# Redesigning a minibinder for a DUF4242 domain-containing protein

The target is a DUF4242 domain-containing protein from Polyangiales.

Target sequence: MARIVVDQHFQRPLTEDDYTRTARRLDVRLDEHGAAWRRSYLSQDRFRMTCEFEARDVDAVRDAYLEADVPFDAIWGADVSAVEDYPELLEKLNEVEGELEEASAPRRTRRRSRSHQEARH

Starting binder: MSLEELVERIVEEAKKLIKKVLGEEDKEFEEKFKKKLREKLKKLKPGERLMFKFRGKVGGKKVTVHVFMNKSLVIIYVVDKEGKKEVEVEIERR

Here is the predicted structure of the unmutated complex.
């Protein structure tokens, strides 16, 4: 199995309903070609998306997209690197995530400053 | 719409689609599907999407029911691969 990446763009921000309809159409064709969706990254402005799949090759995913009539900009095979490949980095990431969750927990106490407060809320 | 209302509505629509594809009904399949669907929907956080598949047999024929859902839309999609038939319906979640 290989990791396959698909890049797309949209002329209008992708709505949730159209995303759901597109996902339904692709699911059928991906299954027919033995391809499995892994994750997608939709830009915050919803104009661009990158999807990751596991499949035997690029052609399996390309055929699924073409048969589903879903446009794409590029499809390519990828070698994957992840924090899980580096135990020391993974330990550091887990520490940061724990700190962020404590900082965003409501109420009690805890004082710590980091990227932020969350302001983002 | 309450969780149970949503579950019942999806199950009823799935039942209609299975009947269209296979010409049959199966209460055991329906109850297993309903139970699994309820479990998935209970775990669903507000705003999350659902992509749920349930495989089984009705009248000895393999069938898969797919549920694709967001906050406003539900797509129910039924596949009989052996007979090469598939049907779907969209419903509003409200």
């Amino acid at each position: 199995m290989a990791r396959i990446v698909v890049d797309q763009h949209f002329q209008r921000p992708l709505t949730e309903d159209d995303y759901t309809r597109t996902a339904r159409r692709l699911d059928v064709r991906l299954d027919e070609h033995g391809a499995a969706w892994r994750r997608s990254y939709l830009s915050q402005d919803r104009f661009r998306m990158t999807c990751e799949f596991e499949a035997r090759d690029v052609d399996a995913v390309r055929d699924a997209y073409l048969e589903a009539d879903v446009p794409f900009d590029a499809i390519w095979g990828a070698d994957v690197s992840a924090v899980e490949d580096y135990p020391e980095l993974l330990e550091k990431l887990n520490e940061v995530e724990g700190e962020l969750e404590e900082a965003s927990a409501p109420r009690r106490t805890r004082r710590r400053s980091r990227s932020h407060q969350e302001a983002r809320h | 719409m309450s969780l149970e209302e949503l579950v019942e509505r999806i199950v009823e629509e799935a039942k209609k689609l299975i009947k269209k594809v296979l010409g049959e009904e199966d209460k055991e399949f329906e109850e297993k599907f309903k139970k699994k669907l309820r479990e998935k929907l209970k775990k669903l956080k507000p705003g999350e999407r659902l992509m749920f598949k349930f495989r089984g047999k009705v009248g000895g024929k393999k069938v898969t029911v797919h549920v694709f859902m967001n906050k406003s839309l539900v797509i129910i999609y039924v596949v009989d691969k052996e007979g090469k038939k598939e049907v779907e319906v969209e419903i509003e979640r409200r």

All structures and effects on binding described here are computed, not measured.

## F68S and E90I

Do F68S and E90I make the starting design a better or a worse binder? A worse one, by prediction. The binder's F68, on strand 2, lies against target A23, R24 and D27, while its E90, on strand 4, forms a salt bridge with target R21. The new design cannot be placed reliably, so losing the ring, the charge or both could be responsible. The starting design remains the current lead.

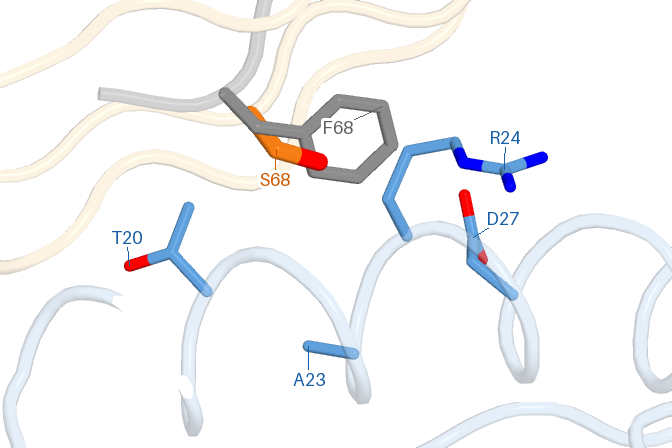
F68S beside target T20, A23, R24 and D27, with the old side chain gray, the new one orange and target residues blue. Dashes in these pictures mark polar contacts in a single prediction; the description keeps to bonds found in a majority of the models.

## F68Y and Y77W

Do F68Y and Y77W strengthen binding? No, predicted binding gets weaker. Binder Y68 gains a hydrogen bond to target D27 but leaves A23. On strand 3, tryptophan rests against target R24 and V28, as tyrosine does in the lead. These contacts do not explain the decline, and the pair is dropped.

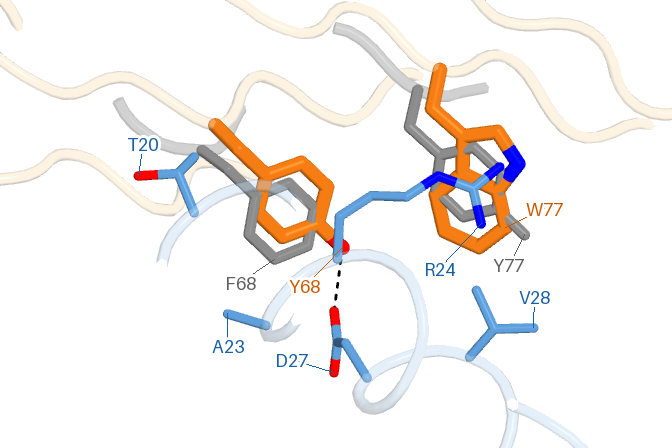
F68Y and Y77W with target T20, A23, R24, D27 and V28.

## R49W and E90W

Can you tell whether R49W and E90W compromise binding? Yes, modelled binding is severely compromised. The binder's loop residue R49 pairs with target E16 and leans on Y19, while its E90 pairs with target R21. Tryptophan removes a possible repulsion between binder R49 and target R46, but can form neither salt bridge, which may be why no dependable complex emerges.

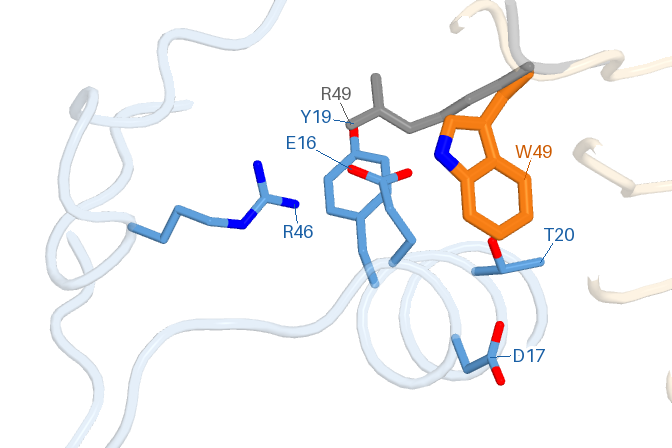
R49W, overlaid on the earlier pose, with target E16, D17, Y19, T20 and R46.

## F68I and E86Y

Is it true that F68I and E86Y would impair recognition of the target? True, predicted recognition is greatly impaired. Isoleucine removes the flat ring lying against the target helix, and tyrosine removes the strand 4 charge that pairs with target R24 and R29. The binder's placement becomes uncertain, and either replacement could be the cause.

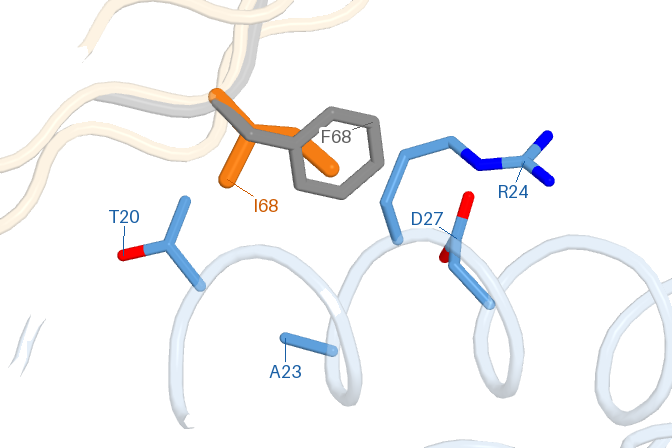
F68I, overlaid on the earlier pose, with target T20, A23, R24 and D27.

## F68R and I75S

Would F68R and I75S disrupt binding? Yes, heavy disruption is predicted. Binder I75, on strand 3, fits against target T20, R21 and R24, next to the patch covered by binder F68. With no trustworthy pose, the explanation is an inference: serine probably leaves a gap, while arginine brings a like charge near target R24.

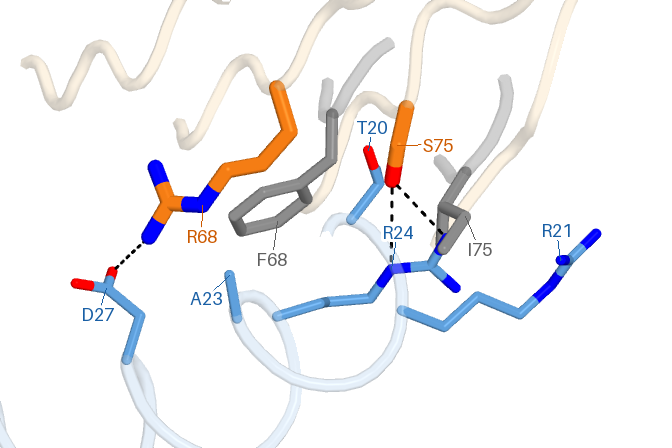
F68R and I75S with target T20, R21, A23, R24 and D27.

## L73Q and E86K

Is the binder better or worse with L73Q and E86K? Far worse in the computation, with no settled binding position. Binder L73, on strand 3, sits against target D17, T20 and R21, and glutamine makes that surface more polar. Lysine reverses the charge facing target R24 and R29, plausibly turning attraction into repulsion.

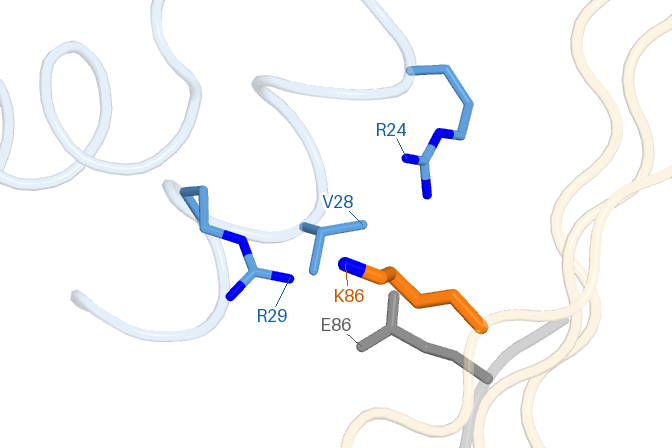
E86K, overlaid on the earlier pose, with target R24, V28 and R29.

## L73D and E88Y

Do L73D and E88Y tighten binding? No, it is expected to be much weaker. Aspartate puts a negative charge where leucine meets target D17, and tyrosine removes the salt bridge from binder E88, on strand 4, to target R24. Both could hurt, but the complex is too uncertain to show new contacts.

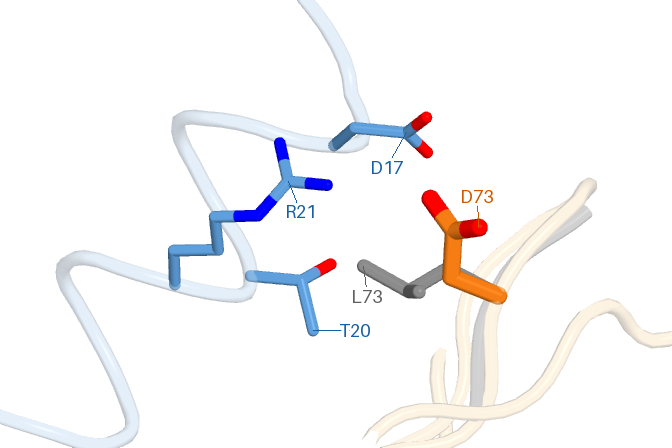
L73D, overlaid on the earlier pose, with target D17, T20 and R21.

## F68Y

Does F68Y alone compromise binding? It doesn't; it strengthens predicted binding, and this design becomes the current lead. Tyrosine keeps a ring against target R24 and D27 and adds a hydrogen bond to D27. That bond apparently outweighs losing both the contact with target A23 and the salt bridge from binder K53 to target D27.

This also points to Y77W as the liability in the earlier pairing, perhaps because its larger ring fits less well.

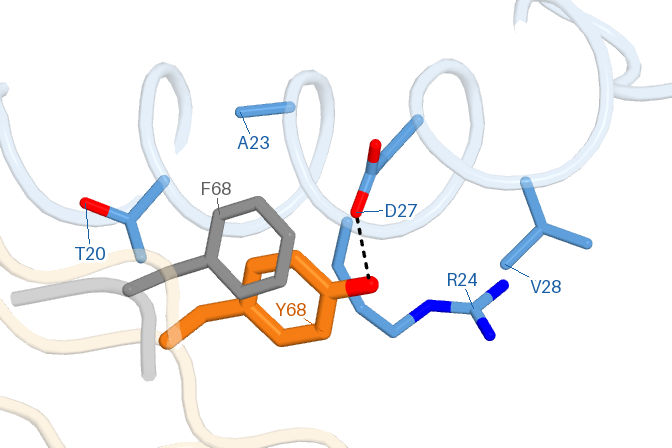
F68Y with target T20, A23, R24, D27 and V28.

## F54P

F54P would impair recognition: true or false? True, and the predicted loss is large. Binder F54, on strand 1, has no consistent contact with the target, yet replacing it leaves no reliable complex. Proline lacks the backbone hydrogen used in strand pairing, so it may distort the sheet that presents the interface.

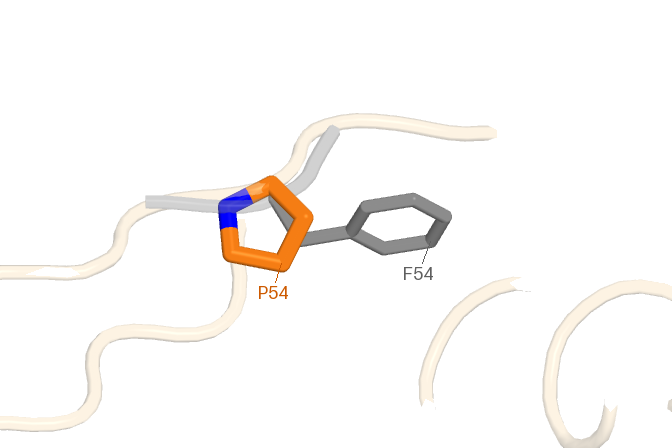
F54P, overlaid on the earlier pose, with no target residue close enough to draw.

## E88L

Would E88L disrupt binding? Yes, computed binding is badly disrupted. Binder E88 forms a salt bridge with target R24, which leucine cannot do, and the design has no clear pose. Since this replacement stands alone, it suggests that hydrophobic bulk is a poor substitute for the acid here.

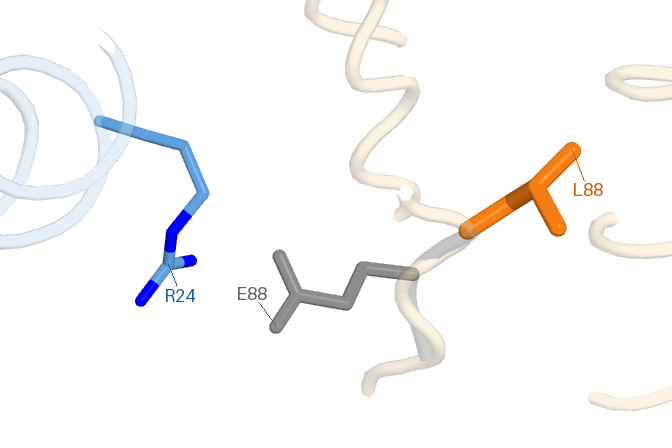
E88L, overlaid on the earlier pose, with target R24.

## R49Y and N70Q

Do R49Y and N70Q give a better or a worse binder? A far worse one is predicted. Binder Y49 lies along target Y19, T20 and A23 but gives up the salt bridge to E16. The binder's loop residue N70 hydrogen-bonds to target D17, T20 and the backbone of E16, whereas the longer glutamine merely rests against E16. Binder K71 now touches that residue too, but the added packing seems unable to repay the lost polar bonds.

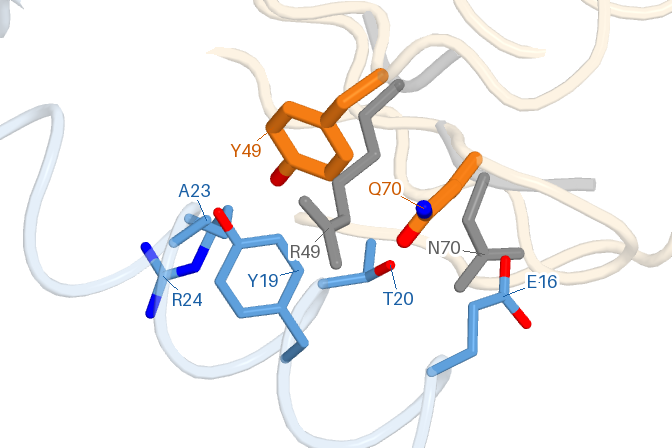
R49Y and N70Q, with the old binder overlaid on the new pose, beside target E16, Y19, T20, A23 and R24.

## R49L and E90A

Do R49L and E90A strengthen binding? No, modelled binding weakens. Leucine touches target Y19 and T20 but cannot pair with E16, and alanine scarcely reaches target R21. Binder E86 also loses its salt bridge to target R29. Lost charge pairing is the likely cost, though each replacement's share is unknown.

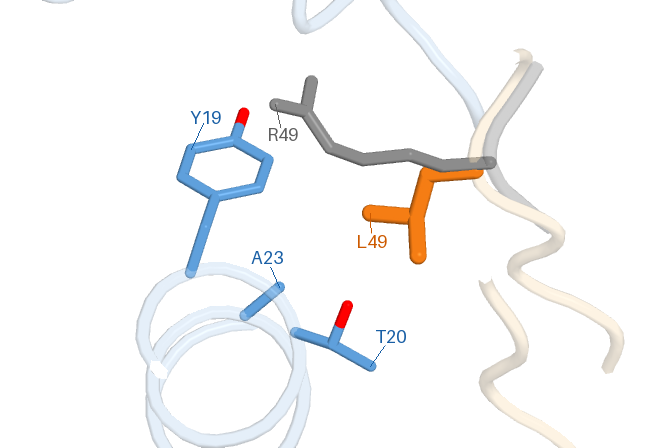
R49L, with the old binder overlaid on the new pose, beside target Y19, T20 and A23.

## Y77V

Can you say whether Y77V compromises binding? Yes, predicted binding falls sharply. Binder Y77 covers target R24 and V28, and with valine no convincing complex forms. Valine may be too short to span that patch. Since tryptophan also appears unfavorable, fit probably matters more than size alone.

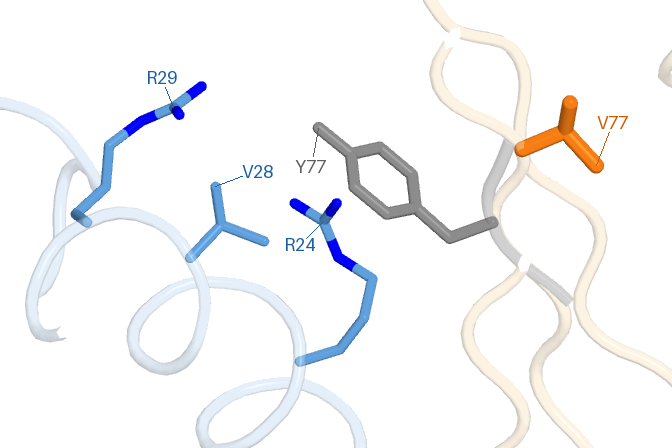
Y77V, overlaid on the earlier pose, with target R24, V28 and R29.

## H66R and S72T

Is it true that H66R and S72T would impair recognition? Not true; predicted recognition improves, and both join F68Y in the current lead. On strand 2, binder H66 only grazes target D27 and V28, whereas arginine forms salt bridges with D27 and D31 and lies against V28. In the binder's loop, T72 keeps serine's hydrogen bond to target D17. A long, positive side chain reaching an acidic patch is a plausible explanation, but neither replacement is tested alone.

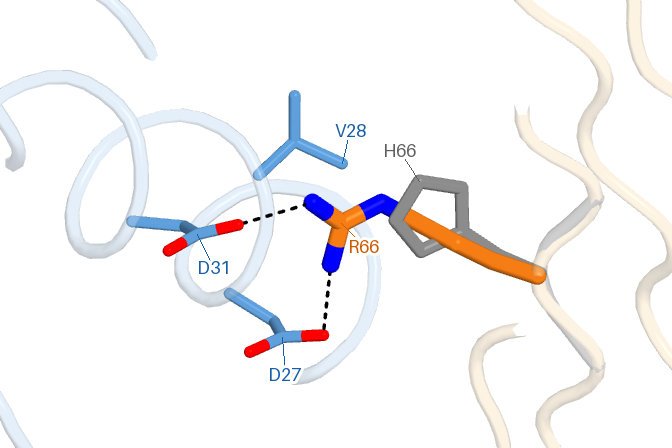
H66R, with the old binder overlaid on the new pose, beside target D27, V28 and D31.

## K53E

Would K53E disrupt binding? Yes, the expected disruption is severe. In the current lead, binder K53, on strand 1, forms a salt bridge with target D31. Glutamate would set one acid against another, which may explain why the binder finds no definite position.

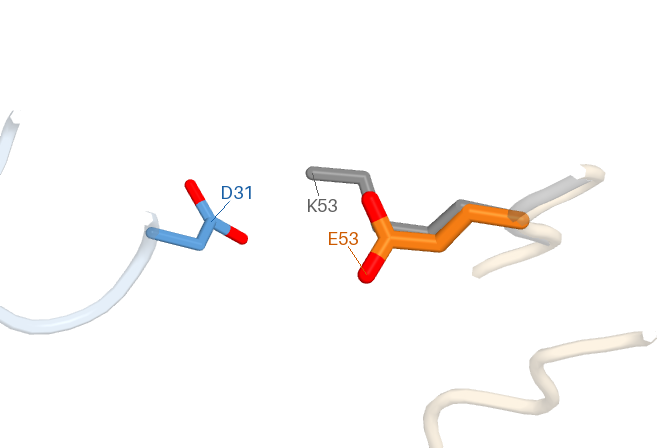
K53E, overlaid on the earlier pose, with target D31.

## Y68P and E86Y

Do Y68P and E86Y turn this into a better or a worse binder? A much worse one, by prediction, with no dependable pose. Proline removes the ring against target R24 and the hydrogen bond to target D27, and may deform strand 2. Tyrosine at binder position 86 forfeits the salt bridge to target R29. Their effects cannot be separated.

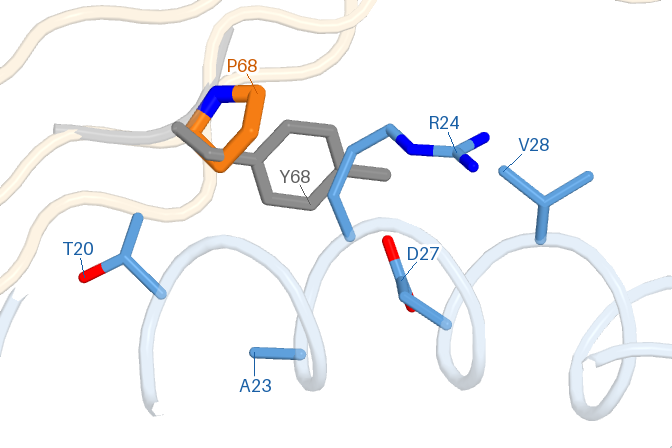
Y68P, overlaid on the earlier pose, with target T20, A23, R24, D27 and V28.

## D80P

Does D80P strengthen binding? No, computed binding gets weaker. Neither side chain at this strand 3 position keeps contact with the target. Elsewhere, binder Y77 gains a hydrogen bond to target R24, while binder R55 loses its salt bridge to target D31. Proline may therefore act indirectly, by shifting the sheet.

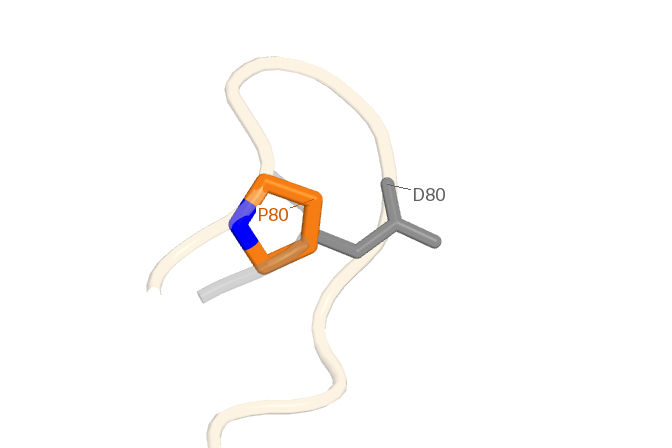
D80P, with no target residue close enough to draw.

## V74T and I76V

Do V74T and I76V compromise binding? Yes, predicted binding suffers. Neither strand 3 position steadily touches the target before or after, so contacts offer no explanation. Side chains alternate faces along a strand, so these probably point into the binder's core, where a more polar or smaller residue could loosen packing.

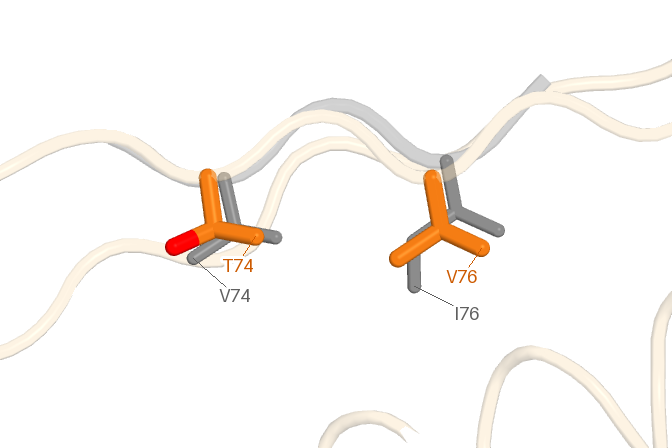
V74T and I76V, with no target residue close enough to draw.

## What this target wants from a binder

The best design carries H66R, F68Y and S72T. It is predicted to bind far better than the start, and its interface is modelled with confidence.

Final binder: MSLEELVERIVEEAKKLIKKVLGEEDKEFEEKFKKKLREKLKKLKPGERLMFKFRGKVGGKKVTVRVYMNKTLVIIYVVDKEGKKEVEVEIERR

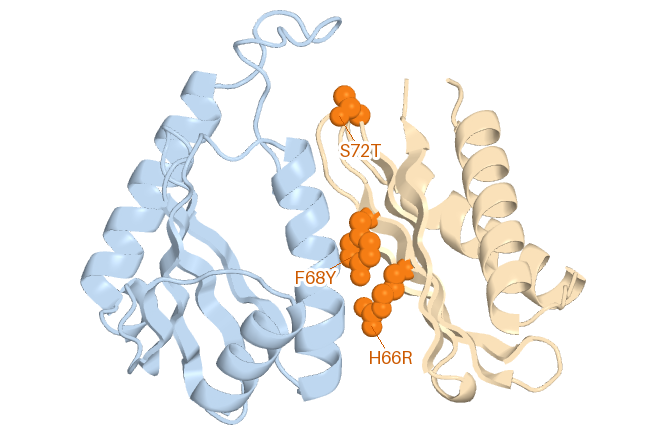
The final complex, with the target pale blue, the binder pale orange and side chains that differ from the start as orange spheres.

The predictions favor a sheet laid against the target helix from E16 to D31. At its center, binder L73 and I75 supply aliphatic packing around target T20 and R21, and tyrosines at binder positions 68 and 77 cover target R24, D27 and V28. Tyrosine fares best among the residues tried at both positions.

Around that center, they favor complementary charges. Binder E86, E88 and E90 meet target R29, R24 and R21, respectively. Binder K53, R55 and R66 meet target D31, with R66 also reaching target D27, and binder R49 meets target E16. Short polar side chains at binder positions 70 and 72 supply hydrogen bonds around target D17.

Single replacements argue against removing the charge of binder E88, reversing that of K53, shrinking Y77 or putting proline into the strands. Paired replacements suggest, less directly, avoiding uncharged bulk in place of the other salt bridges, polar residues at binder positions 73 and 75, and smaller or more polar residues on the back of the sheet.